# Designing a minibinder against a conserved domain protein

The target was a conserved domain protein from delta proteobacterium NaphS2.

Target sequence: MKDAYQALREHLDCLPAGFPATESGVEIRILKRLFTPEEATLAVHLRPKLEQVGIIAERAGMTEQEMSPLLQEMTRKGLIFSIETEQRPPVYMASQFVVGIWEYHVNDLDEEFVKDMQEYCQYWKGGF

Starting binder sequence: QNKILKELKDFYEFQKEFLKEIAKEPDITKKTIRKTYRKVKKKAPGVSGPFAEAFLKEFLKALQ

The two are predicted to dock like this:
Amino acid sequence: MKDAYQALREHLDCLPAGFPATESGVEIRILKRLFTPEEATLAVHLRPKLEQVGIIAERAGMTEQEMSPLLQEMTRKGLIFSIETEQRPPVYMASQFVVGIWEYHVNDLDEEFVKDMQEYCQYWKGGF
Amino acid sequence: QNKILKELKDFYEFQKEFLKEIAKEPDITKKTIRKTYRKVKKKAPGVSGPFAEAFLKEFLKALQ
Repeated sequence: MKDAYQALREHLDCLPAGFPATESGVEIRILKRLFTPEEATLAVHLRPKLEQVGIIAERAGMTEQEMSPLLQEMTRKGLIFSIETEQRPPVYMASQFVVGIWEYHVNDLDEEFVKDMQEYCQYWKGGF
Repeated sequence: QNKILKELKDFYEFQKEFLKEIAKEPDITKKTIRKTYRKVKKKAPGVSGPFAEAFLKEFLKALQ
């Protein structure tokens, strides 16, 4: 069985911006800093499509009661995108690592995270 | 490197403001997404044009 962080890496890699693996595994270290194991397991069920909690929960085999607070916390942490309107339930979508997750954490840097991000950015050919 | 961090911080603020503004719309459609994008982009003239356009494209696709 593939561990949750490897599955998350592959999930993010399927999004248009990509998230390639490295020989050193620095990409897995970065994910472990950003996602709890529970969040990593849940995140692979989001798509680059605005979806209500019921659709995501059914895909994940979870109840809406179980999933809603996790999605709310992941939104607060900048791990996924959410839109709440006054007249409709919240919708959620997967957030790409670049043009999404990375930008949310630029204000919470520590020395070790910066080193890992710098290492990974040298590997990343696309860029912004 | 400090230049790229500044661009990312400006883009982070743009994204945050966009999500806040789109949440006020009664409907999330391609039209309201584009309207909100122009409104927020105008308030954030320093944000990277390519980053902002990539973000817009991803949100327009997310409706499908």

All structures and binding outcomes described here were predicted by computation rather than measured.

## Binder helices 1 and 3

The first design changed I to M at position 4, A to M at position 54 and A to G at position 62. The starting binder had no reliable pose, so the old residues had no assignable contacts. Predicted affinity increased, making this the current lead. In helix 3, M54 packed against target V99 and F128, and G62 formed a backbone-to-backbone hydrogen bond with target L50. M4 found no consistent partner, and no mutation could be credited alone.

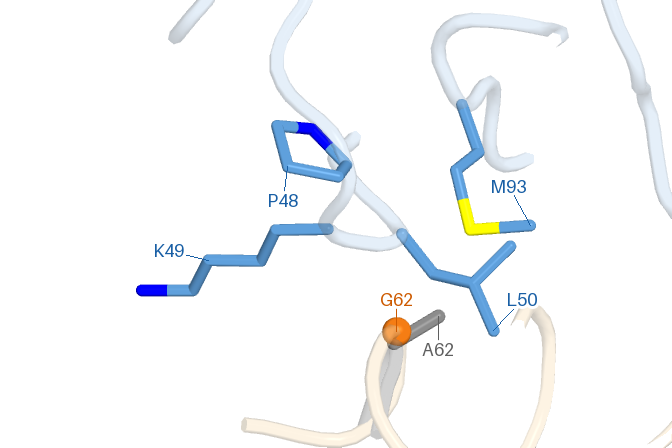
A to G at position 62 near target P48, K49 and L50, with the old side chain gray, the new one orange and target residues blue. Dashes in these pictures mark polar contacts in a single prediction; only those that persist from model to model count as bonds in the text.

Next came M to R at position 4, a helix 1 site without lasting target contact. The calculation strongly disfavored it. No dependable pose remained, a loss the contacts did not explain.

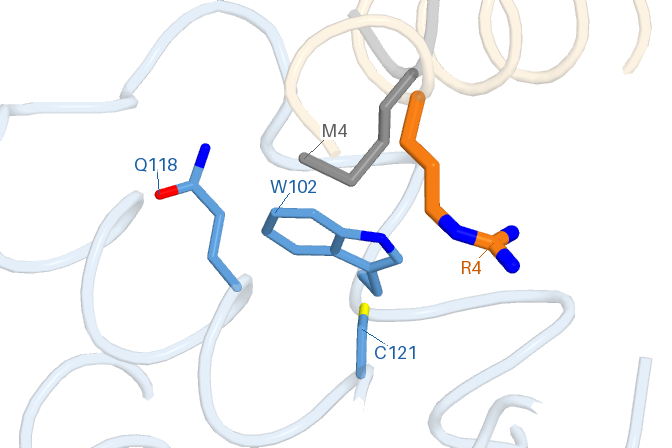
M to R at position 4, overlaid on the earlier pose, near target W102, Q118 and C121.

In helix 3, E to I at position 58 replaced a glutamate that packed and hydrogen-bonded with target Q96. Predicted affinity was much higher, and this became the current lead. I58 packed against target M93, Q96 and V99, suggesting that this largely greasy patch suited a hydrocarbon better than a charge. Helix 1 also gained contacts, through Y12 and Q15 with target E103 and through L19 with target F81.

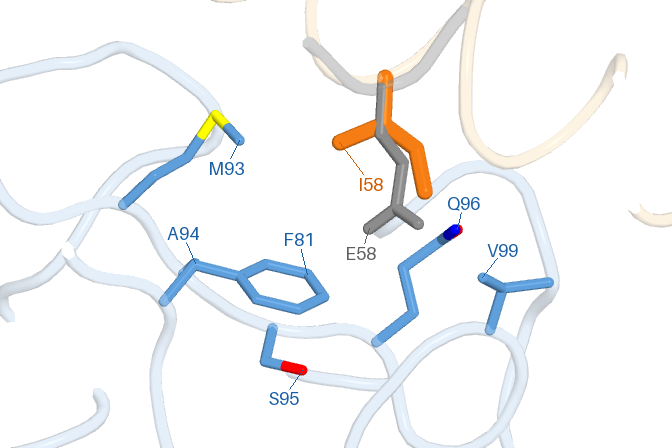
E to I at position 58, with target M93, Q96 and V99.

A to M at position 23 enlarged a helix 1 residue that grazed target I83, E84 and T85. Predicted affinity fell sharply. The complex could no longer be modelled with confidence, perhaps because methionine lacked room there.

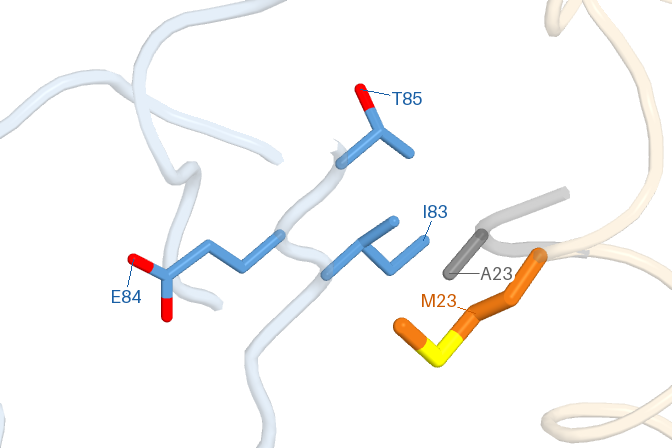
A to M at position 23, beside target I83, E84 and T85.

One design combined Q to S at position 1, K to R at position 9, I to W at position 58 and K to D at position 61. Q1 had no regular partner, K9 rested on target V106, I58 lay on target M93, Q96 and V99, and K61 brushed target P48. The calculation favored the set, which was carried forward. W58 spread across target L15, P16, P48, F81, M93 and Q96 and hydrogen-bonded to the A94 backbone. The other new residues made little or no contact, but that did not establish tryptophan as the cause.

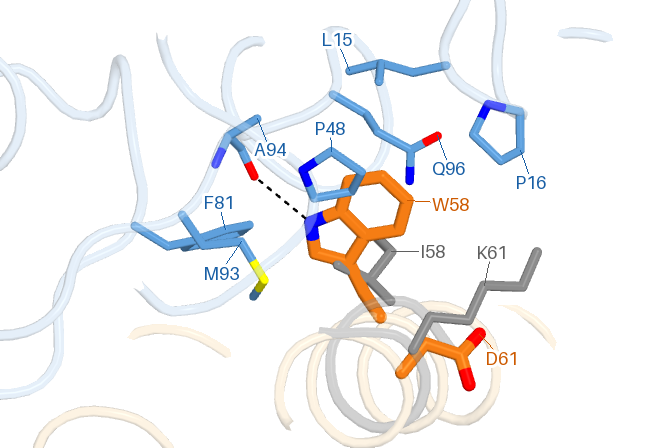
I to W at position 58 and K to D at position 61, with target P48, F81, M93 and Q96.

## Helix 1 and the adjoining loop

The next mutations were Y to F at position 12, E to N at position 25, P to R at position 26 and F to H at position 55. Y12 had packed against target E103, Y104 and V106, and F55 against target F81 and V99, while both loop residues skimmed target T85. Predicted affinity was far lower. No reliable pose emerged. A polar histidine on a hydrophobic patch was one possible cause among several.

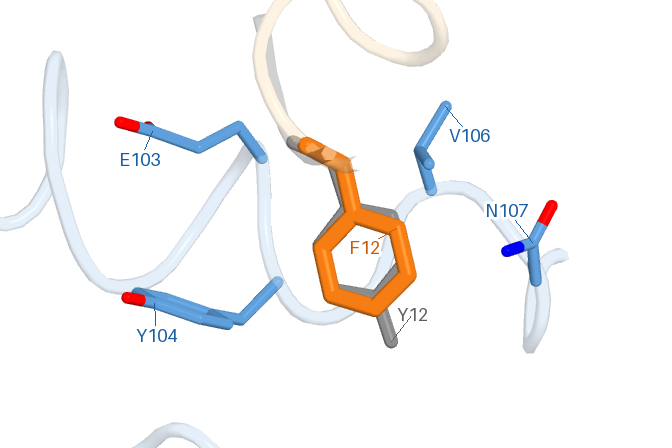
Y to F at position 12, with target E103, Y104 and V106.

Q to K at position 15 replaced a glutamine that hydrogen-bonded to target E103 and lay against Y104. This was heavily disfavored by the calculation. K15 formed a salt bridge with target E103 and contacted F81 and the G100 backbone, but binder L8 and I22 lost their packing on target V106 and I83. The charge pair apparently did not repay a poorer fit elsewhere.

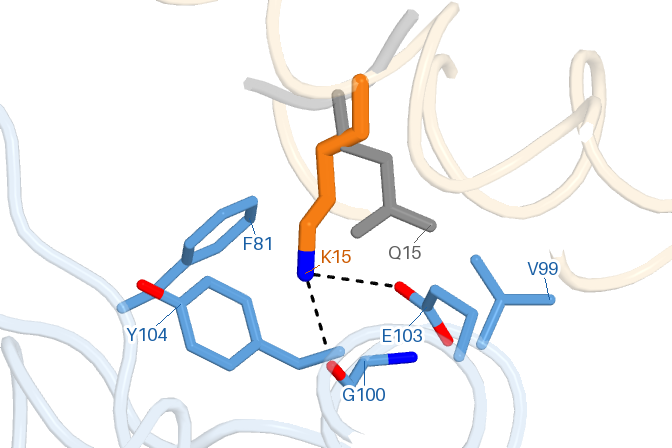
Q to K at position 15, with target F81, G100, E103 and Y104.

Another design changed F to I at position 11, L to K at position 19, A to N at position 23 and F to K at position 55. F11 had covered target V99 and E103, L19 target F81, and F55 target F81 and V99, while A23 lay near target E84. Predicted affinity decreased greatly. K19 and N23 made polar contacts with target E84, yet binder residues 19, 55 and 58 all left target F81. Uncovering that ring probably cost more than the new bonds returned.

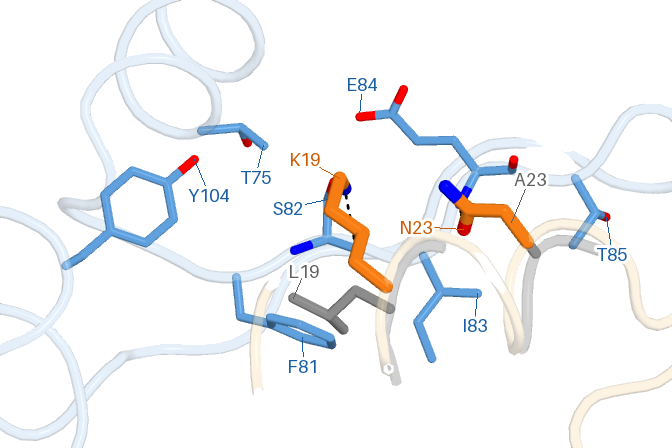
L to K at position 19 and A to N at position 23, with target F81, S82 and E84.

K to G at position 16, I to V at position 22, E to K at position 25 and G to A at position 62 were tested together. K16 and E25 had lightly touched target Y104 and T85, respectively, I22 packed on target I83, and G62 bonded to the target L50 backbone. The calculation strongly disfavored the combination. The pose became uncertain, possibly because glycine weakened helix 1 or alanine crowded the backbone pairing.

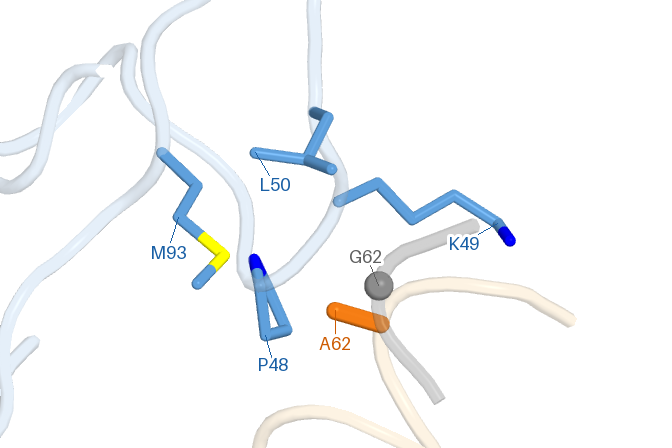
G to A at position 62, near target P48, K49 and L50.

In the loop, I to P at position 28 replaced a side chain resting on target I83 and T85. Predicted affinity dropped steeply. No trustworthy pose was found; proline may have both shortened the hydrophobic reach and constrained the loop.

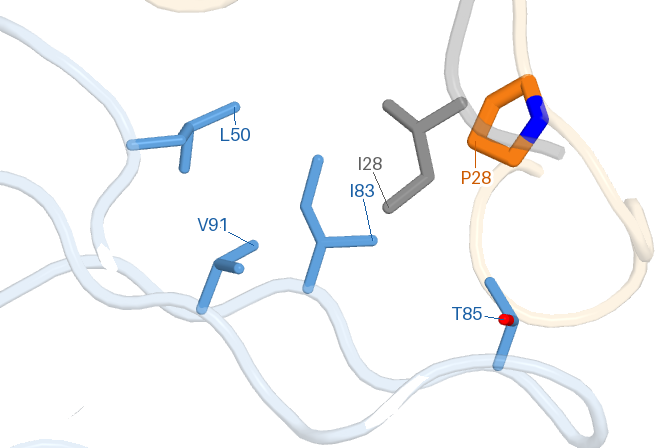
I to P at position 28, with target I83, T85 and V91.

A to S at position 23 altered the alanine bordering target I83, E84 and T85. Predicted affinity was essentially unchanged, and the current lead kept alanine. Serine hydrogen-bonded to the target E84 backbone. Considered alongside methionine, it suggested that small size mattered more here than an added bond.

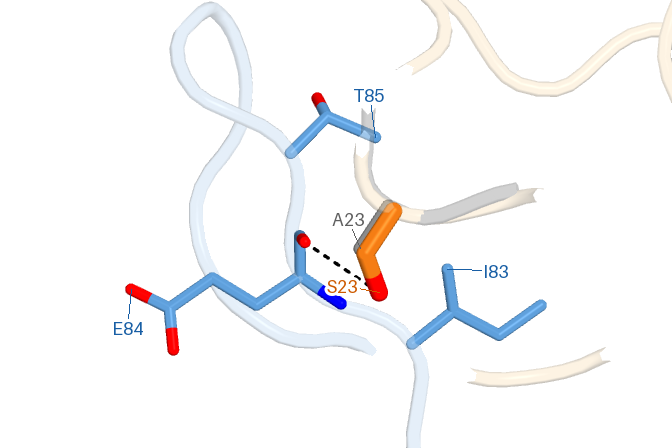
A to S at position 23, beside target I83, E84 and T85.

## Helix 3 and the hydrophobic patch

P to R at position 50 changed a helix 3 residue with no persistent target contact. The calculation favored it, and it joined the current lead. R50 also lacked a steady partner, so contacts offered no explanation, although removing proline might have helped the helix.

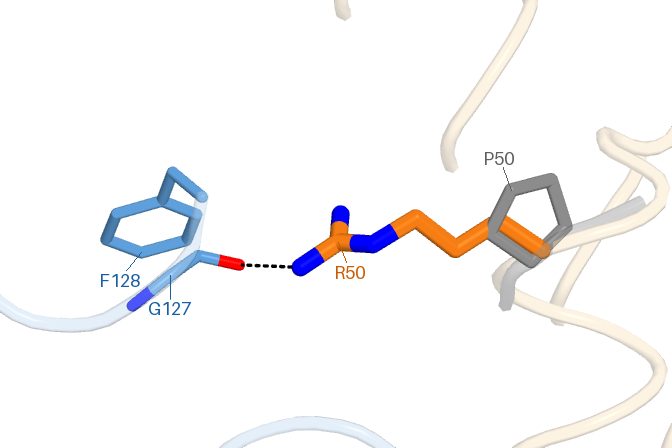
P to R at position 50, near target G127 and F128.

The following design carried F to P at position 11, E to A at position 25, D to E at position 27 and F to Y at position 59. F11 had packed on target V99 and E103, and F59 on target F81, I83 and M93; E25 had no stable contact, and D27 grazed target R88. Predicted affinity was much lower. Y59 kept the same partners, but P11 lost target V99, Q15 its bond to target E103, and L19 its packing on target F81. Proline plausibly distorted helix 1.

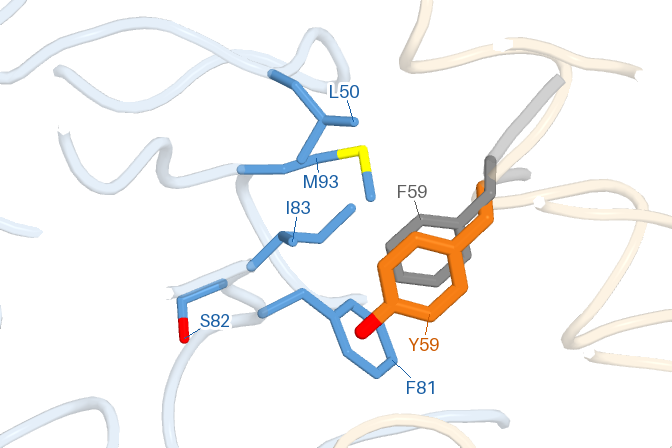
F to Y at position 59, with target F81, I83 and M93.

F to D at position 11, I to M at position 28, F to L at position 59 and D to S at position 61 came next. Both phenylalanines had the packing just described, I28 lay on target I83, and D61 brushed target P48. A large decrease in predicted affinity followed. M28 reached target V91 as well as I83, but D11 lost steady contact and L59 made only glancing contacts. Losing the aromatic rings was a likely cause.

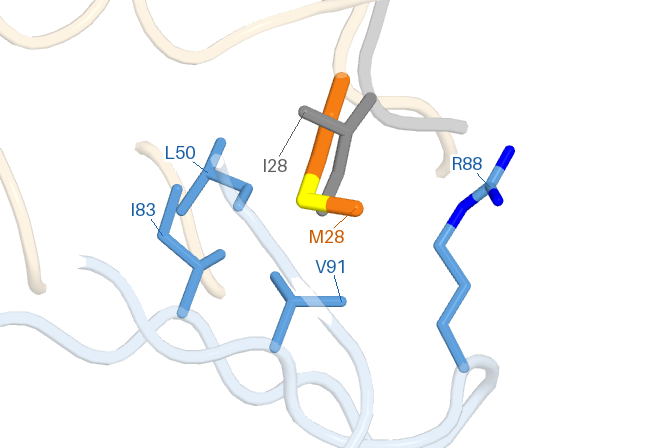
I to M at position 28, with target I83, R88 and V91.

W to I at position 58 reversed an earlier mutation, removing the ring that stretched from target L15 and P16 to M93 and Q96. Predicted affinity increased, and the current lead took isoleucine again. I58 packed on target M93 and V99, while binder D61 gained a backbone hydrogen bond with target K49. The compact side chain may have seated the helix better, and the earlier gain probably owed more to tryptophan's companion mutations.

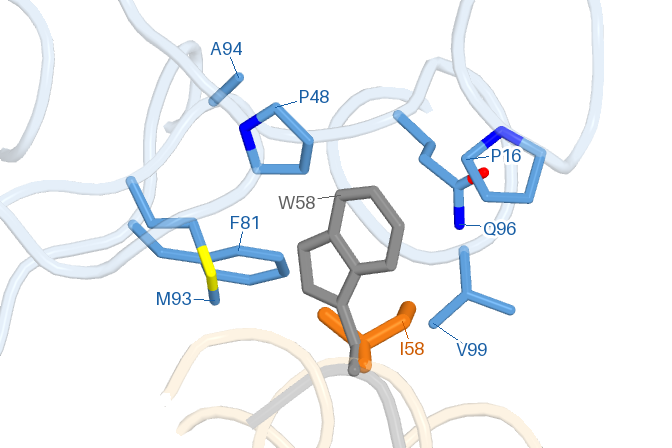
W to I at position 58, with target P16, M93, Q96 and V99.

A further design made E to D at position 25, I to D at position 58, F to A at position 59 and G to R at position 62. E25 had skimmed target T85, I58 and F59 covered the patch around target M93, and G62 paired with the target L50 backbone. It was strongly disfavored by the calculation. No confident complex was obtained, plausibly because charge and a much smaller side chain had replaced the hydrophobic packing.

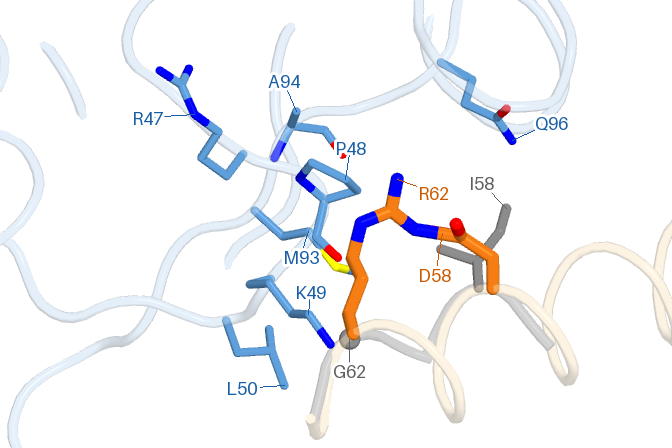
G to R at position 62 and I to D at position 58, overlaid on the earlier pose, near target K49, L50 and M93.

## The flanks and center of the interface

L to I at position 8 was combined with Y to N at position 12, K to Y at position 16 and D to T at position 27. L8 had packed on target W102, E103 and V106, Y12 on target E103, Y104 and V106, K16 grazed target Y104, and D27 formed a salt bridge with target R88. Predicted affinity decreased sharply. I8 kept its partners, but N12 lost target Y104, the salt bridge vanished, and Q15 and L19 lost contacts with target E103 and F81. These losses probably added up.

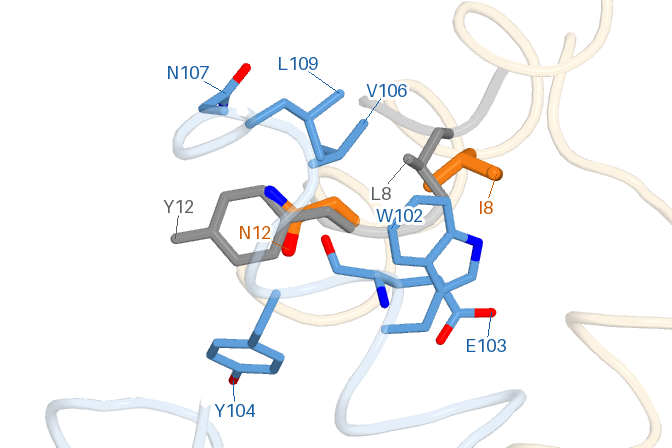
L to I at position 8 and Y to N at position 12, with target W102, E103, Y104 and V106.

Near the binder's C-terminus, L to Y at position 63 replaced a residue with a backbone hydrogen bond to target K49. Predicted affinity was far lower. Y63 only brushed target P48, while I58 left target V99 and F59 left target F81 and I83. The larger ring seemed to shift the binder off its hydrophobic footing.

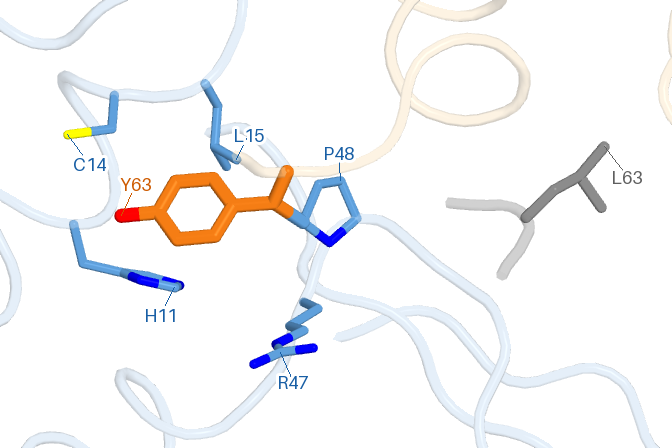
L to Y at position 63, with the old binder overlaid on the new pose, near target L15, R47 and P48.

F to L at position 59, now alone, removed the ring spanning target F81, I83 and M93. The calculation disfavored it by a wide margin. L59 retained only target F81, and binder F55 lost target V99, suggesting that leucine could not fill the space.

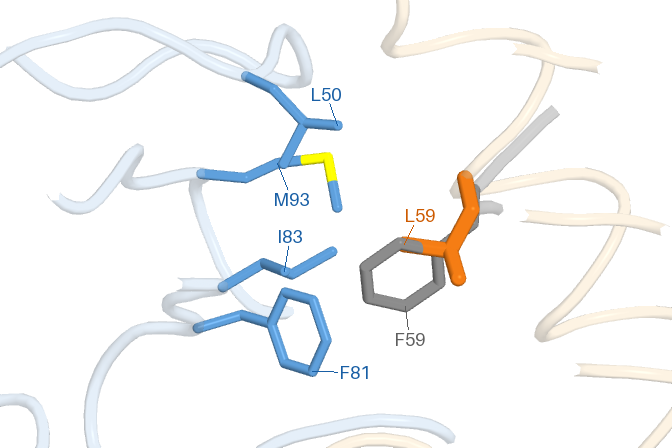
F to L at position 59, with target F81, I83 and M93.

## What this target wants

The best design was the one that restored I58. It had a confidently modelled interface and far higher predicted affinity than the start, and it carried S1, M4, R9, R50, M54, I58, D61 and G62.

Final binder sequence: SNKMLKELRDFYEFQKEFLKEIAKEPDITKKTIRKTYRKVKKKAPGVSGRFAEMFLKIFLDGLQ

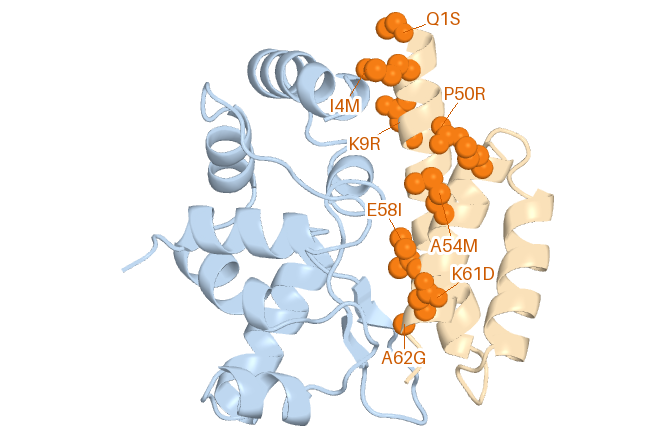
The final complex, with the target pale blue, the binder pale orange and side chains differing from the start as orange spheres.

Above all, the predictions favored hydrophobic cover over target F81, I83, M93 and V99. The clearest preferences were for a compact, branched isoleucine at binder position 58 and an aromatic phenylalanine at 59, supported by I28. Binder F11, L19, I22, M54 and F55 completed this cover, though they were never tested singly.

On one flank, the favored design placed L8, Y12 and a neutral Q15 against the target stretch from W102 to V106. Elsewhere, it paired D27 with target R88 and used D61, G62 and L63 for backbone bonds with target K49 and L50. Position 23 accepted small alanine or serine.

The predictions argued against charge on the hydrophobic patch, bulk at positions 23 and 63, proline at 28, lysine at 15 and arginine at 4. New hydrogen bonds and salt bridges did not raise predicted affinity in designs that gave up the surrounding packing.